Antibody substitutions against the Abl-1 SH2 domain

This site on the SH2 domain of Caenorhabditis elegans tyrosine-protein kinase Abl-1 poses a mixed chemical problem. Nonpolar side chains lie among loops with exposed backbone groups, so an antibody Fv must cover greasy surface while making up for the water it strips from polar atoms.

Target sequence: WYHGKISRSDSEAILGSGITGSFLVRESETSIGQYTISVRHDGRVFHYRINVDNTEKMFITQEVKFRTLGELVHHHSVHADGLICLLMYPA

Starting heavy and light variable domains: VH: QVQLQQSGPRLVRPSQTLSLTCAISGDSVSNFFVVWNWIRQSPSRGLEWLGYTMIFLRVRNDYAVSVKSRITVNPDTSRNQFTLQLNSVTPEDTALYYCARVGNGHALDYWGQGTLVTVSS VL: QSALTQPASVSGSPGQSITISCTGTSSDVRLIYLISWYQQHPDKAPKVLLYYATRRASGVSSRFSGSKSGNTASLTISGLQAEDQADYHCSSVLIFYRRVFGGGTKLTVL

Here is the predicted structure of the unmutated complex.
């Protein structure tokens, strides 16, 4: 599910045969050192920036922050919390 | 440096269970970025994917349809290894068995040394 | 039905370029995007050459290159050397991490 540096279009191709809840995490090509969640919902792929604060905590929304990508992905597998859907099927 | 060290019997009788172990060094079986696979190779069938295990939110497994009724792949976090059990073997299960890690791009980037398993009376 | 088809054998002379094809049996875009290539010498485990169809793995000679077009990925070996004589496998991943292999290609260096 973690793909490193792949483009937005590559992530859409990889998720193109998936189902709602199919997702991956990639490193942004345009914003060095930033991660993006790409998730498929109802035939479309949505892209969400993973923000990092001054204490190196990662988050989608300011209300819930995590120390690692794994914890962030785990949380959003059971709570959408700003995403269009749950992260259900690693791609 | 990641290394995969295989162990297990080289001769198994028909109807018995084939058990193989893949010990991991330089990585963790609970590494949620990677997938742990069993693959076998024979002259007649080439490379054949058998199944995987990964620890992502929970233990996840899937198996090739051809062996799904007979196979189990399990991680062992305490020993940093993963295992293959293939029940009710026949001579058609004679093959060179590999464990391998799937990393970035779904590449099989590290392979065990291989274990030639013969199923014979 | 095999999801990936490779030629059974190819041959070439030292210094030539050869190409090994890997053709998908479906129009699934994921199948070709996720092609990886492996070299296997006799009595040795396979070793990854390429992933994402075109990216070389660390330490792999630039003589190995990959391409994709339509339903086919290709491995090209330029400046063919005797040590390139081996079996070559393509592999990809279907939905839910189910993996498939091509039938393999035996390369003979003449």
């Amino acid at each position: 599910w973690y793909h490193g540096k792949i483009s937005r279009s590559d992530s859409e191709a990889i998720l193109g045969s998936g189902i709602t809840g199919s997702f991956l995490v990639r490193e942004s090509e345009t914003s060095i050192g930033q991660y993006t969640i790409s998730v498929r919902h109802d035939g479309r792929v949505f892209h969400y920036r993973i923000n990092v604060d001054n204490t190196e905590k990662m988050f989608i929304t300011q209300e819930v922050k995590f120390r690692t990508l794994g914890e962030l992905v785990h949380h959003h597998s059971v709570h959408a919390d700003g995403l269009i859907c749950l992260l259900m099927y690693p791609a | 440096q990641v290394q995969l060290q295989q162990s297990g019997p080289r001769l198994v009788r028909p109807s018995q269970t084939l058990s193989l172990t893949c010990a991991i060094s330089g990585d963790s079986v609970s590494n949620f970025f990677v997938v742990w696979n069993w693959i076998r190779q024979s002259p007649s069938r080439g490379l054949e994917w058998l199944g995987y295990t990964m620890i992502f939110l929970r233990v996840r497994n899937d198996y090739a349809v051809s062996v799904k009724s007979r196979i189990t792949v399990n991680p062992d976090t305490s020993r940093n290894q993963f295992t293959l059990q293939l029940n009710s073997v026949t001579p058609e299960d004679t093959a060179l068995y590999y464990c391998a890690r799937v990393g970035n791009g779904h590449a099989l980037d590290y392979w065990g040394q291989g274990t030639l398993v013969t199923v014979s009376s | 039905q095999s999801a990936l088809t490779q030629p059974a054998s190819v041959s070439g002379s030292p210094g030539q370029s050869i190409t090994i094809s890997c053709t998908g049996t479906s129009s699934d875009v994921r199948l070709i995007y996720l092609i990886s290539w492996y070299q296997q010498h006799p009595d040795k485990a396979p070793k990854v050459l390429l992933y994402y169809a075109t990216r070389r793995a660390s330490g792999v000679s630039s003589r190995f290159s990959g391409s994709k077009s339509g339903n086919t990925a290709s491995l090209t070996i330029s400046g063919l050397q005797a040590e390139d004589q081996a079996d070559y496998h393509c592999s990809s991943v279907l939905i839910f991490y189910r993996r498939v292999f091509g039938g393999g290609t035996k390369l003979t260096v003449l």

All structures and binding effects here are computed, not measured, and may be mistaken. Antibody residues are labelled heavy or light, and numbering is sequential along each chain. Each variant is built on and compared with the current lead, initially the starting design.

1. Does the variant with heavy L57F and light Y33L gain or lose predicted affinity? Result: It gains predicted affinity and becomes the current lead. In CDR-H2, heavy Leu57 rests against target His74, and the larger Phe also reaches Ser77 on that helix. In CDR-L1, light Tyr33 lies against target Ala13, whereas Leu meets Asp10 and Ile14. A closer fit to either helix could explain the gain, but the two substitutions cannot be credited separately.

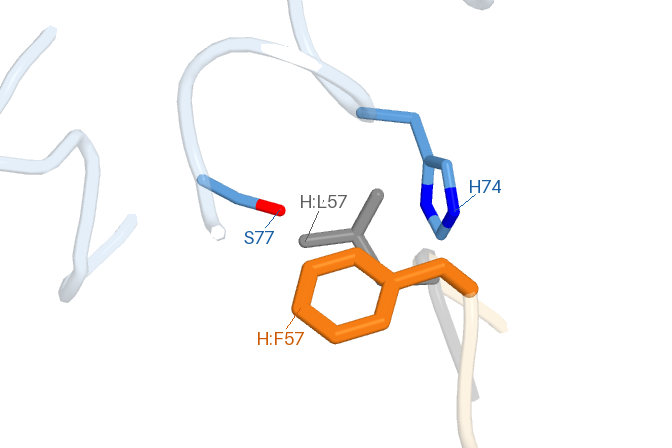
Heavy L57F is shown with the old side chain in gray, the new one in orange, and target His74 and Ser77 in blue. Here and below, any dashes link polar atoms that lie close in one sampled model; a bond that most other predictions lack is treated as absent in the text.

2. What does heavy M54V do to binding? Result: It greatly weakens predicted binding and is dropped. Heavy Met54 in CDR-H2 only grazes target Trp1, and the variant cannot be placed reliably on the target, so contacts do not explain the loss. Short, branched valine may fail to support the loop as flexible methionine does.

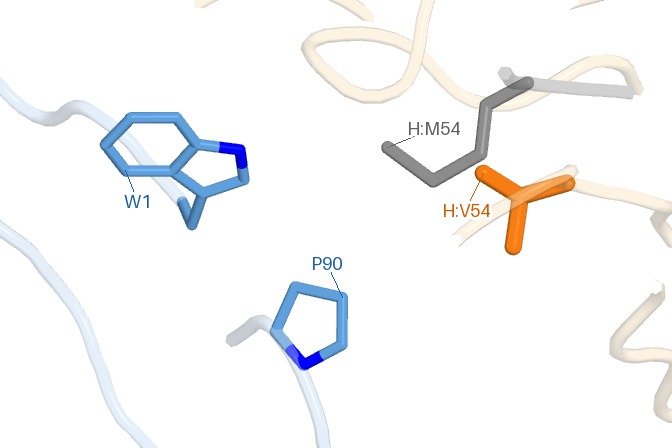
Heavy M54V is shown with target Trp1 and Pro90.

3. Is the light I95L variant a stronger binder than the current lead? Result: No, it is predicted to be equivalent, and Ile stays. Light Ile95 in CDR-L3 sits against target Gly18, and Leu extends to Ser17 as well. This target loop seems to accept either shape of these equally sized nonpolar side chains.

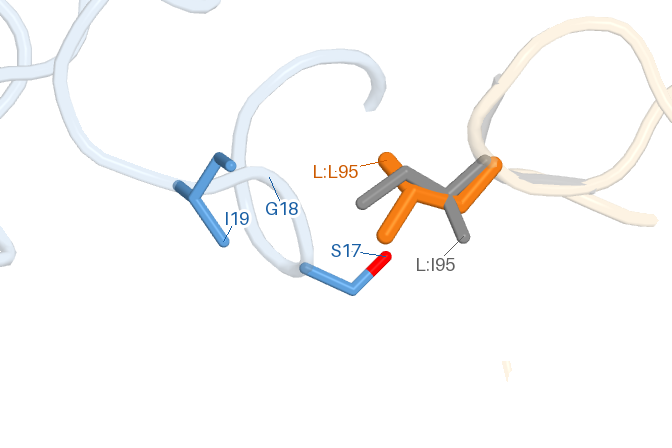
Light I95L appears with target Ser17, Gly18 and Ile19.

4. Light D28S: keep or toss, binding-wise? Result: Either, since modelled binding is essentially unaffected; the lead retains Asp. Light Asp28 in CDR-L1 only brushes target Ser17, and serine makes no lasting contact. Light Ile95 also loses touch with target Gly18. The carboxylate apparently contributes little at this edge of the interface.

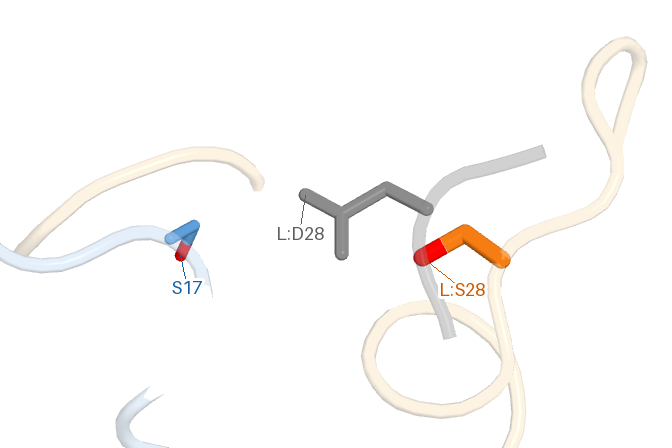
Light D28S is drawn with target Ser17.

5. Does the light R55Y variant gain or lose affinity? Result: It suffers a large loss of predicted affinity, so Arg stays. Light Arg55 in CDR-L2 hydrogen-bonds to the backbone of target Lys5, while the tyrosine variant yields no dependable model of the complex. A rigid aromatic side chain probably cannot reproduce the reach and geometry of arginine's flexible, charged donor.

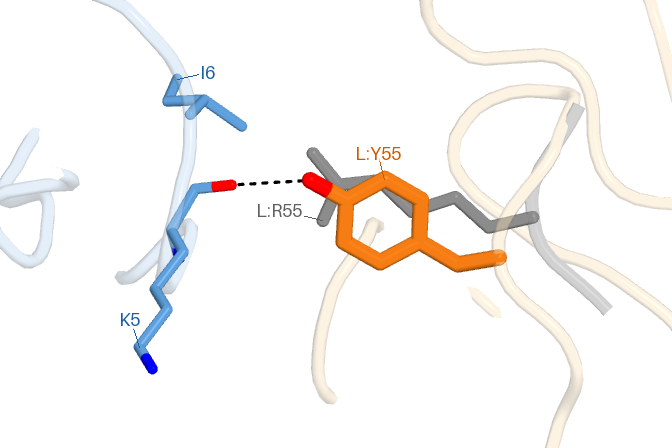
Light R55Y is shown with target Lys5 and Ile6.

6. What does heavy F32L do to binding? Result: It strengthens predicted binding and joins the current lead. Heavy Phe32 in CDR-H1 contacts target Trp1 and Gly70, and its backbone hydrogen-bonds to Trp1. Leu preserves both interactions with Trp1 and gives up Gly70. A lost contact does not itself explain a gain, but the smaller side chain may fit beside the tryptophan with less crowding.

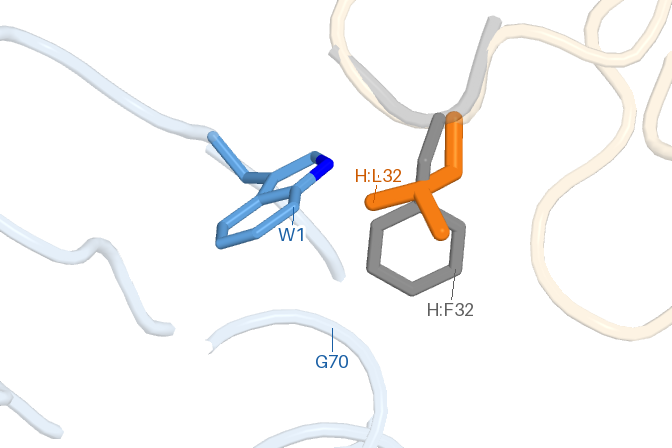
Heavy F32L appears with target Trp1 and Gly70.

7. Is the variant with heavy L32F and heavy N104V a stronger binder? Result: No, it is predicted to be weaker, and neither substitution is kept. Heavy Phe32 regains its contact with target Gly70. In CDR-H3, heavy Asn104 lightly touches target Tyr2, His3 and Gly4, while Val skims only Tyr2 and His3. Light Arg30 also stops leaning on target Ile14. Undoing the favorable F32L probably contributes to the loss, leaving valine's own effect unknown.

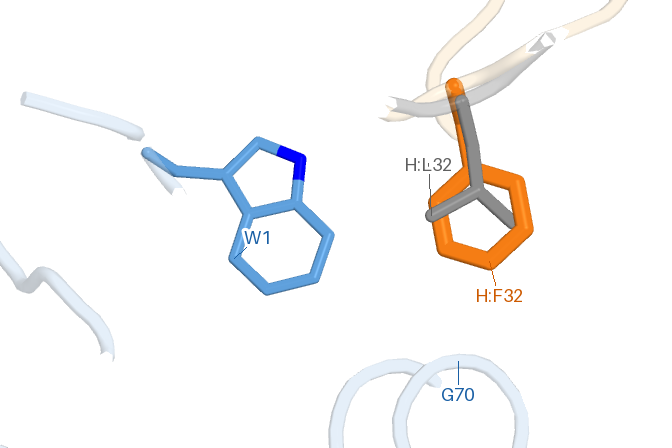
Heavy L32F is drawn with target Trp1 and Gly70.

8. Light Y52F with light I95E: keep or toss? Result: Toss; computed binding worsens. Light Tyr52 in CDR-L2 hydrogen-bonds to the side chain and backbone of target His3. Phe still lies against target His3 and Ile6 but forms neither bond. Light Glu95 loses isoleucine's contact with target Gly18 and finds no steady partner. Elsewhere, light Val29, Arg30 and Phe96 lose interactions with target Ala13, Ile14 and Ile19, respectively, while light Phe96 and heavy Met54 pick up others. The missing hydroxyl, the added charge, or both could be responsible.

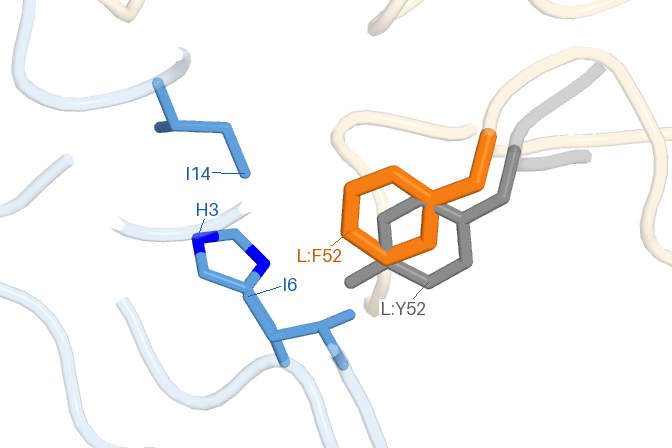
Light Y52F is shown with target His3, Ile6 and Ile14.

9. Does light I95L gain or lose affinity in the lead that now carries heavy Leu32? Result: Neither; predicted affinity is conserved, and Ile stays. Light Leu95 again adds target Ser17 to the Gly18 contact, while light Val29 slips away from target Ala13. The two isomers look interchangeable in both backgrounds.

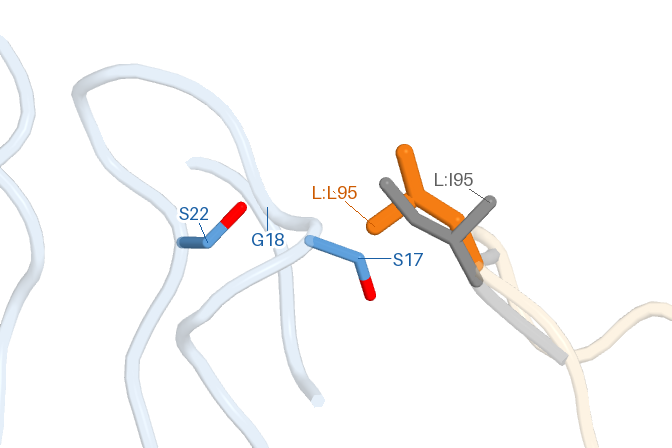
Light I95L appears with target Ser17, Gly18 and Ser22.

10. What does heavy F57W do to binding? Result: Nothing notable; modelled binding holds steady, and Phe remains. Heavy Phe57 covers target Val73 and His74, whereas Trp covers His74 and Ser77. The contact between light Val29 and target Ala13 also disappears. The bigger ring seems to exchange one patch of helix for another without net benefit.

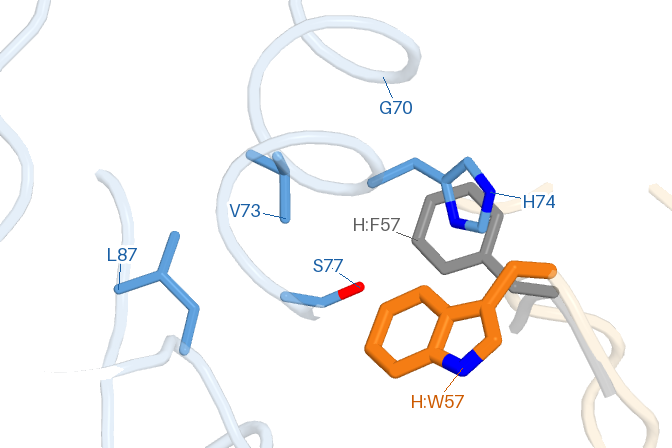
Heavy F57W is drawn with target residues including Val73, His74 and Ser77.

11. Is the light F96Y variant a stronger binder than the current lead? Result: No, it is computed to be equivalent and is not carried forward. Light Phe96 in CDR-L3 nestles against target Ile19 and Tyr89. Tyrosine keeps the Tyr89 contact and hydrogen-bonds to target Ser22 and the Ile19 backbone, while heavy His106 gains contact with target His3. The new bonds may only repay the cost of taking the hydroxyl out of water and losing the packing against Ile19.

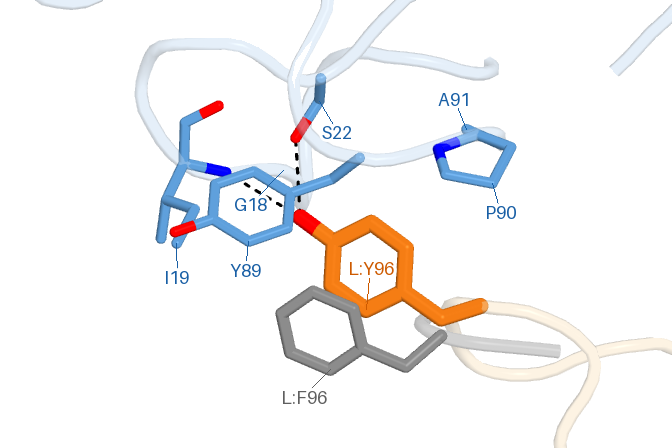
Light F96Y is shown with target residues including Ile19, Ser22 and Tyr89.

12. Light L33N with light I95L: keep or toss? Result: Toss; predicted binding worsens. Light Leu33 fits against target Asp10 and Ile14, but Asn merely grazes Ala13. Light residue 95 goes from resting on target Gly18 to skimming Ser17 and Gly18. Light Val29 also leaves target Ala13, and light Arg30 loses its hydrogen bond to target Ile14. Because I95L alone is neutral in this lead, the likelier cause is polar asparagine giving up leucine's nonpolar packing.

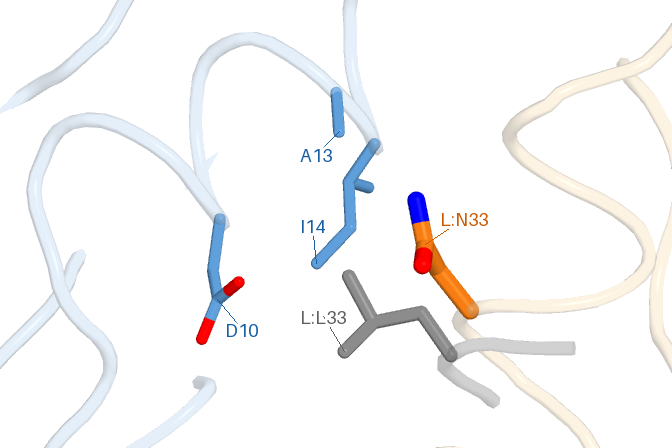
Light L33N appears with target Asp10, Ala13 and Ile14.

13. Does the light Y97F variant gain or lose affinity? Result: Its predicted affinity falls sharply, so Tyr stays. In CDR-L3, either ring lies against target Pro90 and Ala91, but only light Tyr97 hydrogen-bonds to the backbone of target Trp1. A new contact between heavy Met54 and target Pro90 does not compensate. Since only the hydroxyl is removed, its bond appears crucial, perhaps because a buried backbone group otherwise lacks a partner.

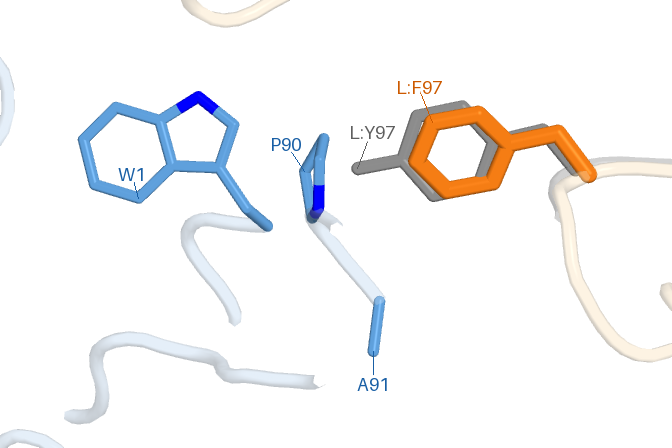
Light Y97F is drawn with target Trp1, Pro90 and Ala91.

14. What does light R30G do to binding? Result: It strengthens predicted binding and enters the current lead. Light Arg30 in CDR-L1 leans on target Ile14 and hydrogen-bonds to its backbone, whereas Gly scarcely reaches target Ala13 and Ile14. Light Tyr52 meanwhile moves a hydrogen bond from the backbone of target His3 to that of Gly4. These contacts do not clearly explain the gain. Glycine may relax the loop or avoid the cost of immobilizing a long, charged side chain.

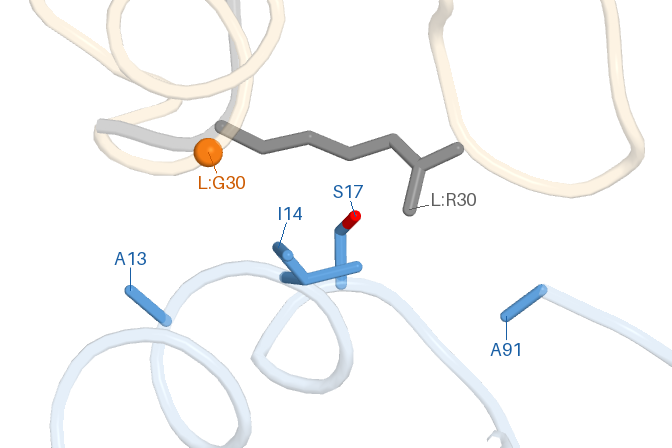
Light R30G is shown with target Ala13, Ile14, Ser17 and Ala91.

15. Is the light F96M variant a stronger binder than the current lead? Result: No, it is predicted to be much weaker, and Phe stays. Light Phe96 spans target Ile19 and Tyr89, while Met retains only Tyr89. Given that tyrosine is tolerated here, the position probably needs a broad, rigid aromatic ring that a flexible nonpolar chain cannot replace.

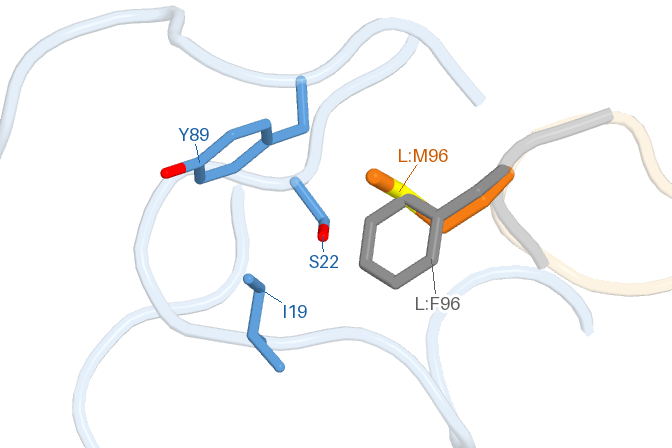
Light F96M appears with target Ile19, Ser22 and Tyr89.

The best design overall is variant 14, which carries heavy F32L and L57F with light R30G and Y33L. Its predicted binding is far better than that of the starting design.

Final sequences: VH: QVQLQQSGPRLVRPSQTLSLTCAISGDSVSNLFVVWNWIRQSPSRGLEWLGYTMIFFRVRNDYAVSVKSRITVNPDTSRNQFTLQLNSVTPEDTALYYCARVGNGHALDYWGQGTLVTVSS VL: QSALTQPASVSGSPGQSITISCTGTSSDVGLILLISWYQQHPDKAPKVLLYYATRRASGVSSRFSGSKSGNTASLTISGLQAEDQADYHCSSVLIFYRRVFGGGTKLTVL

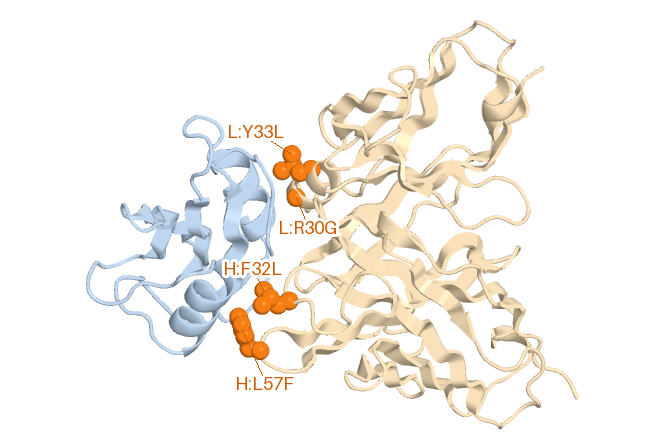
The final complex shows the target in pale blue and the antibody in pale orange, with side chains that differ from the start as orange spheres.

What does this target want from a binder? The predictions favor hydrogen bonds to the backbone of its N-terminal loop, especially from light Tyr97 to target Trp1 and from light Arg55 to target Lys5. Light Tyr52, bonding to target His3 and Gly4, may serve likewise, although its effect is not isolated.

Around these bonds, they favor an aromatic ring at light 96 against target Ile19 and Tyr89, leucine at heavy 32 beside target Trp1, and probably leucine at light 33 by target Asp10. Heavy 57 accepts Phe or Trp against target His74, light 95 accepts Ile or Leu, and light 30 does better with Gly than Arg. Heavy Phe33 and Phe56 also surround target Trp1, but neither is varied.

The predictions argue against removing the light Tyr97 hydroxyl, placing tyrosine at light 55, or exchanging the light 96 ring for methionine. Less certainly, they disfavor asparagine at light 33 and glutamate at light 95. They also strongly prefer methionine to valine at heavy 54, so a residue that hardly meets the target should not be assumed free to change.